Mutating a minibinder against bacterial peptidase M52

Target, peptidase M52: MSCRILVAGLGNIFLGDDGFGVEVVRRLSAETLPGSVRVGDFGIRALHLAYELADGGYENTILIDAARMGDKPGTVYLIKPDLDTIFSDSSEFPDGHAMDFRLVLRLVRSLSGKTGDIYIVGCEPLQFEDQIGLSKPVAAAVNEALKLIHERLAEWEQIRADHA

Starting binder, 77 residues: MISREELKEILDRYDEIMNELLEGASIEEMRRIAKLEQALNAALAAIVENSEEDEIFADLAPAIEEHIEQLKEVVAQ

Predicted structure:
């Protein structure tokens, strides 16, 4: 009955490629997904996402966001953040995006919430210009992100079926 | 002293205002709302970095209340 998987899109659609996560969840929301999966567009509402994670009882969460890691624009990543190091001053991810998932996770901790496993599906941005719309390489990467997400969802549904 | 439940009530008021704003918002109003949302996140980040564990909700609440007032200004014009 309750969803065990959250797929949350993050980002500011008014800053070019920072709209990547929102576009991916827009596409997913138009699909038929297993009843265990909830898809949400959280935009840049960090505290709302933190409450959802703290109270939702999710076993697995995918956060979808632009992620500048120094590769070619449009590169898609699947990242399992190390929660012990994500709160250090030497963060691997740059600050300055509309919503930083580190902020979300700090807020979850402040709410005394427990999360299941957190994964990040990221995409290397070309630019964060003040415009609506994804750059060509990032727009092309949306299909790669969807494929990666569907593979993870299928894998988690297989594990659940094996333990049922 | 503010509980997490009292903070949630403030967020519910924020949601009510946001729903009203977005029902008829122009692209430029949505852009201004997004800029306000970014400013809120910067304030939240500073608070979680600097606040004591026992005071964090009491420090977060005024930031959300101020944000609500700024959102109301977008509608009032």
């Amino acid at each position: 009955m309750s969803c065990r998987i959250l797929v949350a899109g993050l980002g500011n659609i008014f800053l070019g490629d920072d709209g990547f996560g929102v576009e991916v969840v827009r596409r997913l929301s138009a699909e038929t997904l297993p009843g265990s999966v909830r898809v949400g567009d959280f935009g840049i509402r960090a505290l709302h996402l933190a409450y959802e994670l703290a109270d939702g009882g999710y076993e697995n969460t995918i956060l979808i966001d632009a992620a500048r890691m120094g590769d070619k624009p449009g590169t898609v990543y699947l990242i399992k953040p190390d929660l012990d190091t994500i709160f250090s001053d030497s963060s691997e991810f740059p600050d300055g995006h509309a919503m930083d998932f580190r902020l979300v996770l700090r807020l979850v901790r402040s709410l005394s919430g427990k999360t299941g496993d957190i994964y990040i599906v990221g995409c290397e941005p070309l630019q964060f210009e003040d415009q609506i719309g994804l750059s060509k390489p990032v727009a092309a990467a949306v299909n790669e992100a969807l494929k990666l997400i569907h593979e993870r969802l299928a894998e988690w549904e297989q594990i659940r079926a094996d333990h049922a | 002293m503010i509980s997490r439940e009292e903070l949630k009530e403030i967020l519910d008021r924020y949601d009510e205002i946001m729903n009203e704003l977005l029902e008829g918002a122009s692209i430029e109003e949505m852009r201004r709302i997004a800029k306000l949302e970014q400013a809120l996140n910067a304030a939240l980040a500073a608070i979680v970095e600097n606040s004591e564990e026992d005071e964090i909700f009491a420090d977060l609440a005024p930031a959300i209340e101020e944000h609500i007032e700024q959102l109301k200004e977008v509608v009032a014009q």

The binder's three helices cover a partly greasy, partly charged site. Helix 1 lies along target Leu47, His48 and Tyr51. Helix 2 runs from target Phe14 past Ile44 to Leu103 and Arg106, and helix 3 reaches target Leu107, Ser110 and Leu111. All structures and outcomes here come from computed predictions, and none was measured. Each mutant is made from the incumbent, the best design so far, which at first is the starting binder.

Problem: Is predicted binding lower or higher after Glu52Pro?

Solution: Neither; it is essentially the same, and the mutation is not kept. Position 52 sits in a binder loop, where neither glutamate nor proline makes lasting contact with the target.

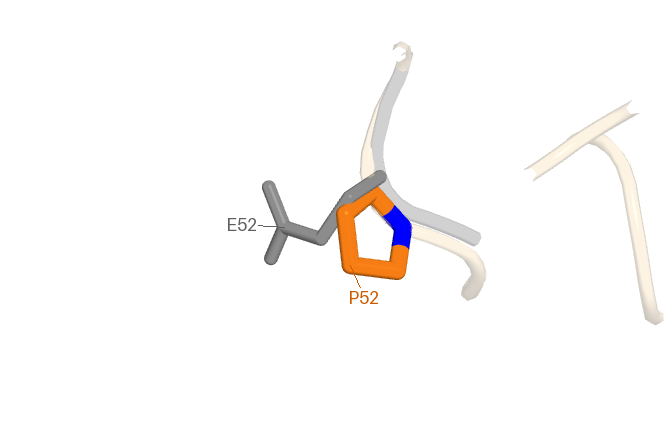
Glu52Pro, with the old side chain gray and the new one orange; target residues, blue in close-ups, are too distant to appear. The close-ups each come from a single predicted structure, whose polar contacts are dashed; the text counts only contacts that most of the models share.

Problem: Is Ala34Leu + Leu44Ile + Ile64Pro predicted to harm binding?

Solution: Yes, severely, and the incumbent stays. The original residues rest against target Phe14, Leu103 and Leu47, respectively, but the mutant cannot be placed reliably on the target. Proline may disrupt helix 3, although its effect is not isolated.

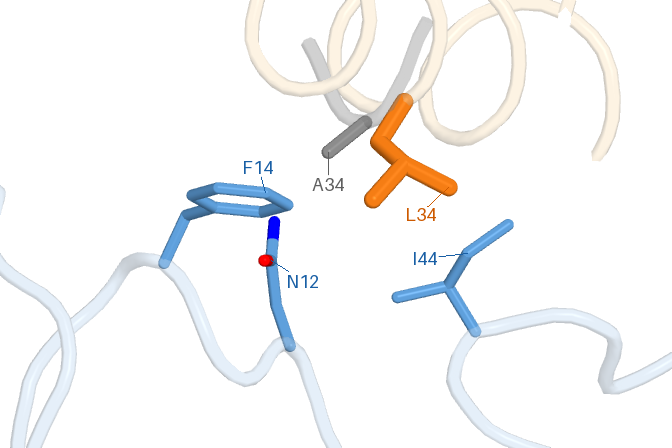
Ala34Leu with target Asn12, Phe14 and Ile44.

Problem: If Arg31Gln went into the binder, would the modelled complex be more or less stable?

Solution: About equally stable, so Arg31 stays. Glutamine at this helix 2 position still leans on target Phe14 but gives up the salt bridge to target Asp130, which suggests that the charge pair adds little.

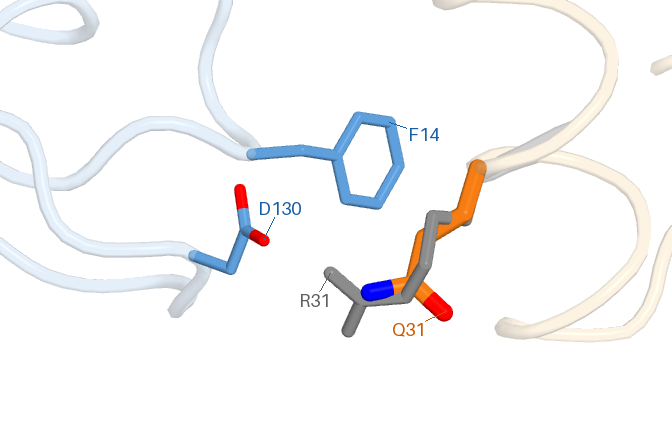
Arg31Gln with target Phe14 and Asp130.

Problem: Is computed binding lower or higher after Ala34Phe?

Solution: Essentially unchanged, and Ala34 stays. Alanine touches target Phe14, while the ring also reaches target Asn12 and Ile44. Binder Gln38 loses its hydrogen bond to Asn12, perhaps offsetting the extra packing.

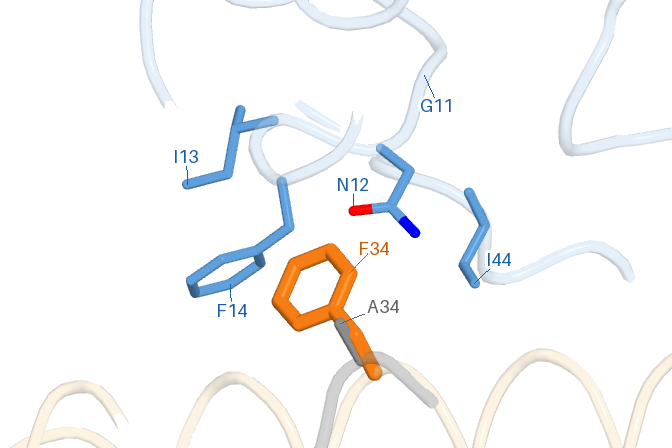
Ala34Phe with target Asn12, Phe14 and Ile44.

Problem: Is Leu44His expected to be deleterious to binding?

Solution: Yes, strongly, and it is dropped. This helix 2 side chain switches from target Leu103 to Leu47, and binder Lys8 loses its backbone hydrogen bond to target Tyr51. A polar ring probably sits poorly among these leucines.

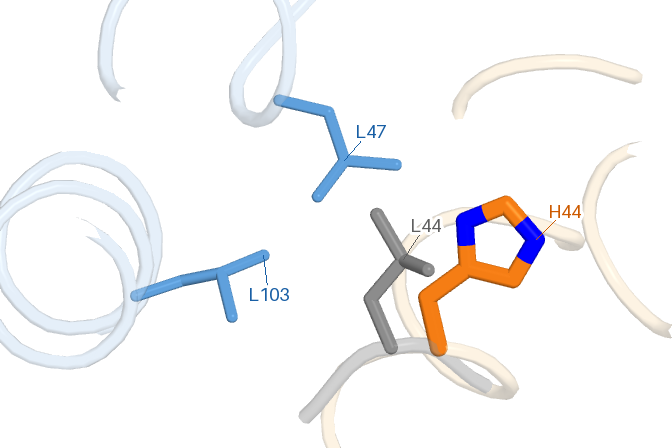
Leu44His with target Leu47 and Leu103.

Problem: With Asn41Asp, would the predicted complex be more or less stable?

Solution: Far less stable, so Asn41 stays. From helix 2, asparagine hydrogen-bonds to the backbone of target Ile44 and Ala98 and rests on Leu103. Aspartate only grazes them, and binder Gln38 and Leu44 lose contacts too. An amide can donate hydrogen bonds whereas a carboxylate cannot, and burying a charge probably adds to the cost.

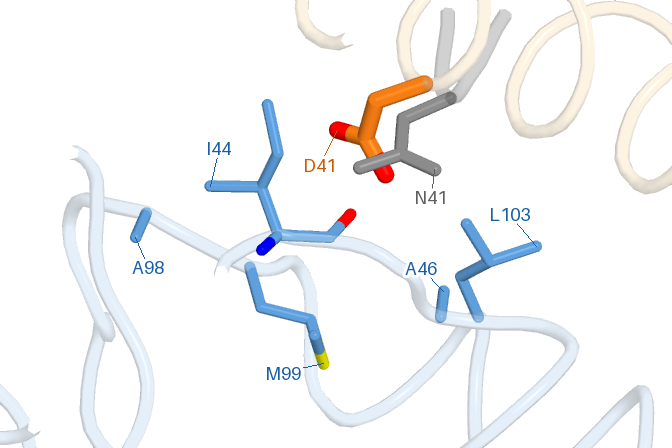
Asn41Asp with target Ile44, Ala46, Ala98 and Leu103.

Problem: Is modelled binding lower or higher after Arg4Trp + Ile64His?

Solution: Lower, and the pair is discarded. In helix 1, Arg4 forms a salt bridge with target Asp55 and hydrogen bonds with target Tyr51 and Leu111. Tryptophan only packs there, against Tyr51, Ala54 and Leu111. Binder His64 still meets target Leu47. The lost polar links may be responsible, but so may the more polar residue at 64.

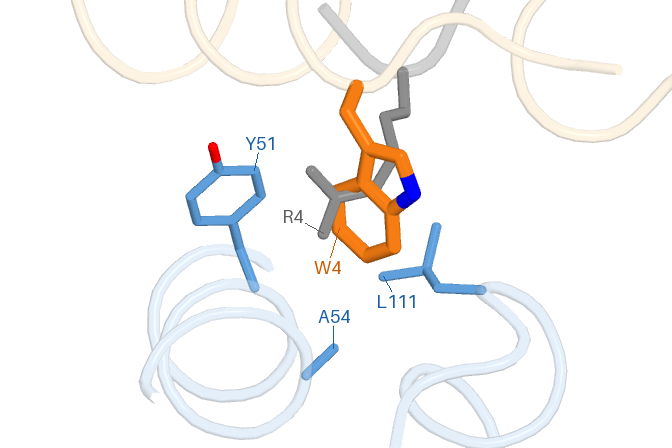
Arg4Trp with target Tyr51, Ala54 and Leu111, the old binder overlaid on the new pose.

Problem: Is Asn41Asp + Ile56Arg + Leu60Ile deleterious to predicted binding?

Solution: Yes, greatly, and none is kept. Binder Asp41 bonds to the backbone of target Ala46 in place of Ile44 and Ala98. In helix 3, Arg56 replaces packing against target Ser110 with a hydrogen bond, and Ile60 draws away from target Leu107. Asn41Asp is very costly alone, and its companions fail to rescue it.

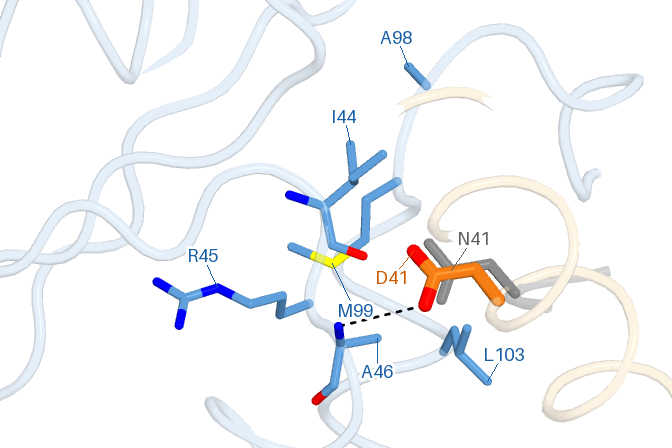
Asn41Asp with target Ile44, Arg45, Ala46, Ala98 and Leu103.

Problem: Would Leu11Ile + Leu44Gly make the computed complex more or less stable?

Solution: Less stable, so both leucines stay. In helix 1, Ile11 keeps contact with target Tyr51 but loses Leu47, while binder Gly44 hardly reaches target Leu103. Thinner hydrophobic packing is a plausible cause, and glycine may also loosen helix 2.

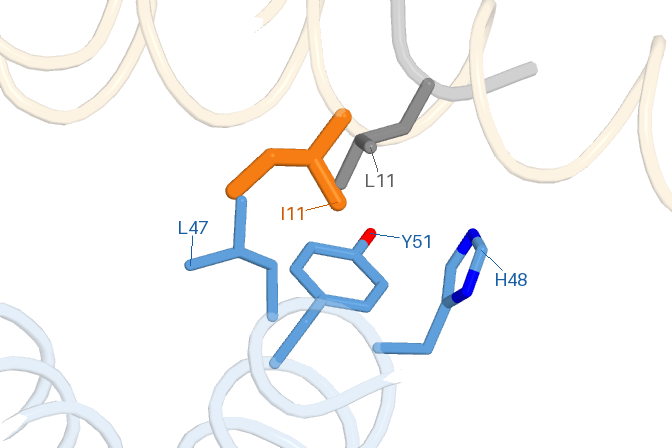
Leu11Ile with target Leu47, His48 and Tyr51.

Problem: Is predicted binding lower or higher after Arg4Tyr + Glu37Phe + Gln38Tyr?

Solution: Much lower, and the incumbent stands. Binder Tyr4 touches target Tyr51 and Leu111 without arginine's polar links. In helix 2, Phe37 keeps target Ile44 and adds Arg45, while Tyr38 gives up target Asn12 and Ala98 and merely brushes Leu15 and Ile44. Together, the rings seem poor substitutes for the polar groups.

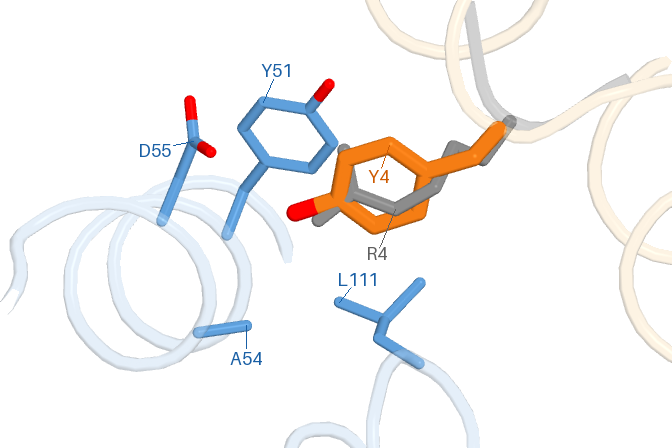
Arg4Tyr with target Tyr51, Asp55 and Leu111.

Problem: Is Glu37Trp + Gln38Lys expected to harm binding?

Solution: Yes, it is deleterious, and neither is kept. Binder Trp37 extends from target Ile44 to Arg45, and Lys38 trades target Asn12 and Ala98 for Leu15. Removing an acid near target Arg45 and adding a base may be unfavorable, though the two effects cannot be separated.

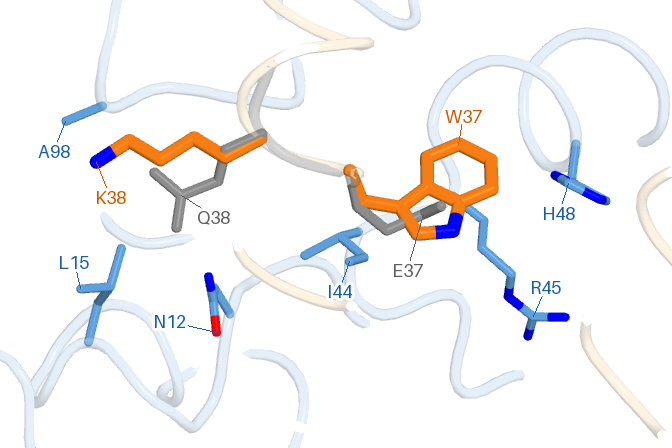
Glu37Trp + Gln38Lys with target Asn12, Leu15, Ile44, Arg45 and Ala98.

Problem: If Gln38Glu + Val48Leu went in, would the modelled complex be more or less stable?

Solution: More stable, and this mutant becomes the incumbent. In helix 2, Leu48 meets target Arg106 and Leu107 as valine does, perhaps filling the space better. Binder Glu38 leaves target Asn12 and Ala98 and only skims Ile44. Helix 1 contacts also shift: binder Leu11 gains target Leu111, while Arg4 loses its bridge to target Asp55 and bonds to Ser112. Neither mutation can be credited alone.

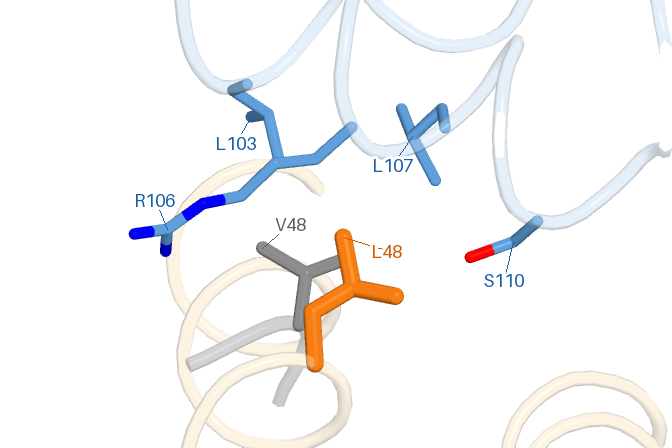
Val48Leu with target Leu103, Arg106, Leu107 and Ser110.

Problem: Is computed binding lower or higher after Tyr14Trp + Phe57Tyr?

Solution: Lower, so the pair is dropped. In helix 1, Trp14 retains target His48 but loses Leu47. In helix 3, Tyr57 exchanges packing against target Ser110 for a bond to its backbone and contact with Leu111, which binder Leu11 no longer reaches. The bulkier rings may fit less well.

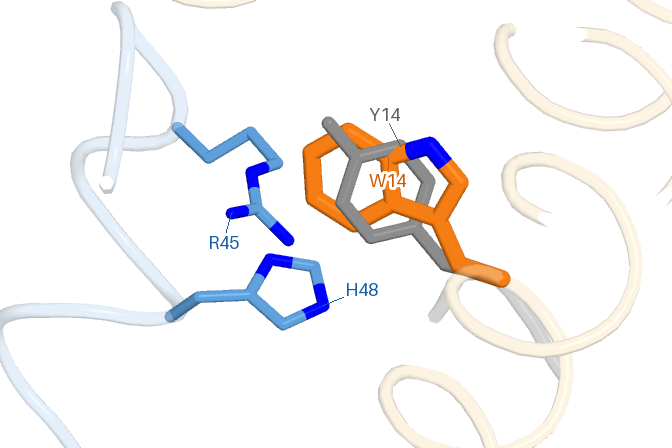
Tyr14Trp with target Arg45 and His48, the old binder overlaid on the new pose.

Problem: Is Met18Arg deleterious to predicted binding?

Solution: No; it is advantageous and joins the incumbent. Methionine in helix 1 lies against target Arg45 and His48, whereas arginine keeps only Arg45, bringing like charges together. These local contacts do not explain the gain. Binder Arg4 recovers its salt bridge to target Asp55, which may contribute.

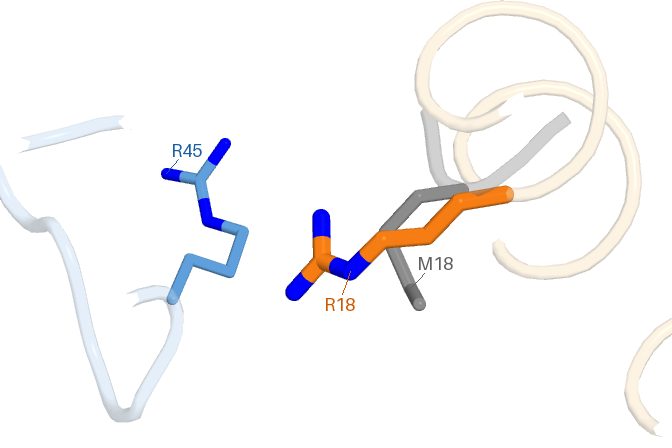
Met18Arg with target Arg45, the old binder overlaid on the new pose.

Problem: With Asp15Glu, would the computed complex be more or less stable?

Solution: About equally stable, so Asp15 stays. The longer acid in helix 1 still touches target His48 but swaps a hydrogen bond with it for a salt bridge to target Arg45, apparently an even trade.

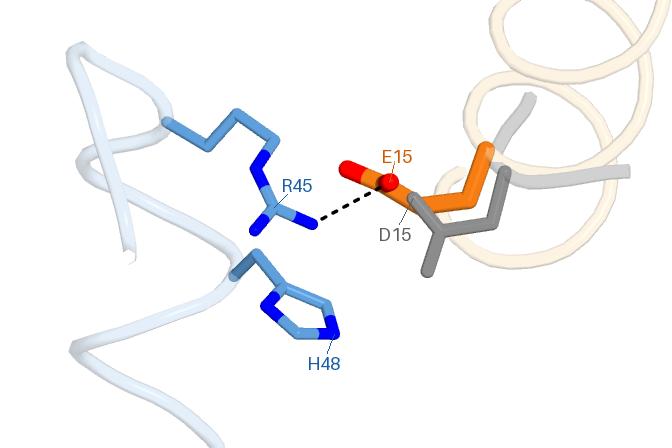
Asp15Glu with target Arg45 and His48.

Problem: Is modelled binding lower or higher after Arg4Leu + Glu37Asp?

Solution: Far lower, and the incumbent stays. Binder Leu4 still touches target Tyr51 and Leu111, but the hydrogen bonds to them and the bridge to Asp55 disappear. Binder Asp37 keeps its contact with target Ile44. The contacts point toward position 4, although the shorter acid may also cost something.

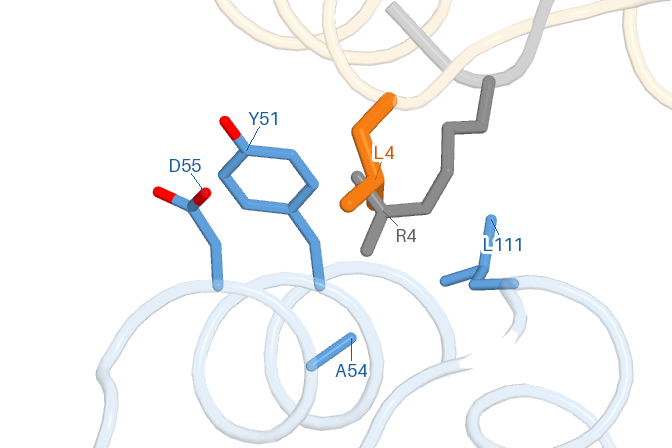
Arg4Leu with target Tyr51, Asp55 and Leu111, the old binder overlaid on the new pose.

Problem: Is Tyr14Glu + Ala58Thr + Leu60Met predicted to harm binding?

Solution: No; it is advantageous, and all three are kept. Where tyrosine rests on target His48, Glu14 hydrogen-bonds to it and forms a salt bridge with target Arg45, which binder Asp15 now engages too. In helix 3, position 58 stays clear of the target, and Met60 gains only a faint touch on target Leu107. Charge pairing is the likeliest explanation, but no mutant isolates it.

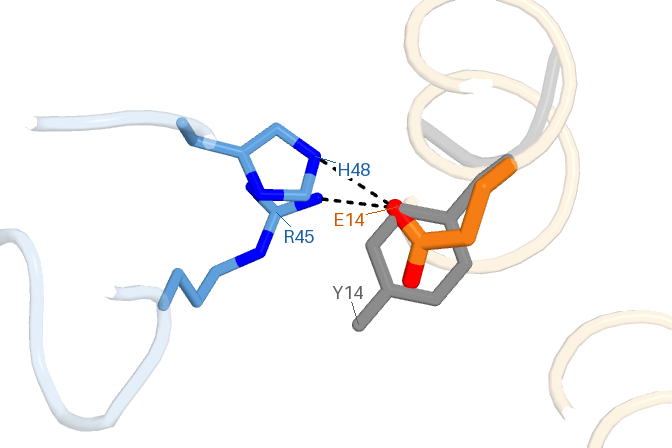
Tyr14Glu with target Arg45 and His48.

The best design overall carries Tyr14Glu + Met18Arg + Gln38Glu + Val48Leu + Ala58Thr + Leu60Met. Its interface is modelled with confidence, and it is predicted to bind far better than the starting binder.

Final binder: MISREELKEILDREDEIRNELLEGASIEEMRRIAKLEEALNAALAAILENSEEDEIFTDMAPAIEEHIEQLKEVVAQ

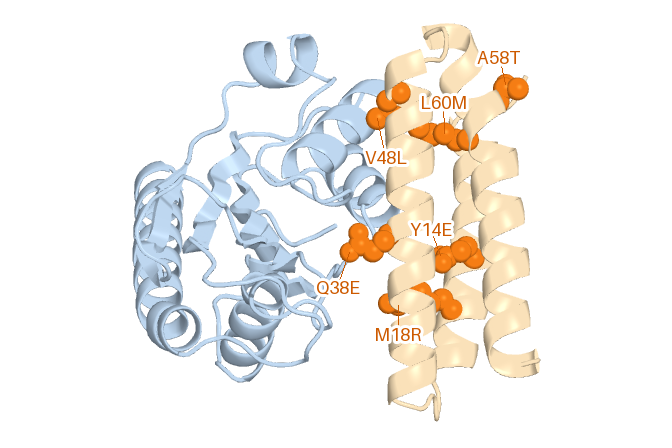
The final complex, with the target pale blue, the binder pale orange and the mutated side chains as orange spheres.

The predictions favor a binder that combines hydrophobic packing with well-placed polar groups. The clearest needs are in helix 2: a neutral amide at 41 to bond with the target backbone at Ile44, and leucine at 44 beside target Leu47 and Leu103. The favored design also sets Leu11 against target Leu47 and Tyr51, Leu48 against target Arg106 and Leu107, and Phe57 against target Ser110 and Leu111.

Among charged residues, the predictions favor Arg4 facing target Asp55, acids at 14 and 15 facing target Arg45 and His48, and glutamates at 37 and 38, though most of that evidence comes from combined mutations. Binder Arg18 helps on its own, for unclear reasons. The predictions argue against aspartate at 41 and histidine at 44 and, less certainly, against replacing Arg4, putting proline or glycine in the helices, or placing aromatic rings at 37 and 38. Extra contact alone, as with phenylalanine at 34, need not improve predicted binding.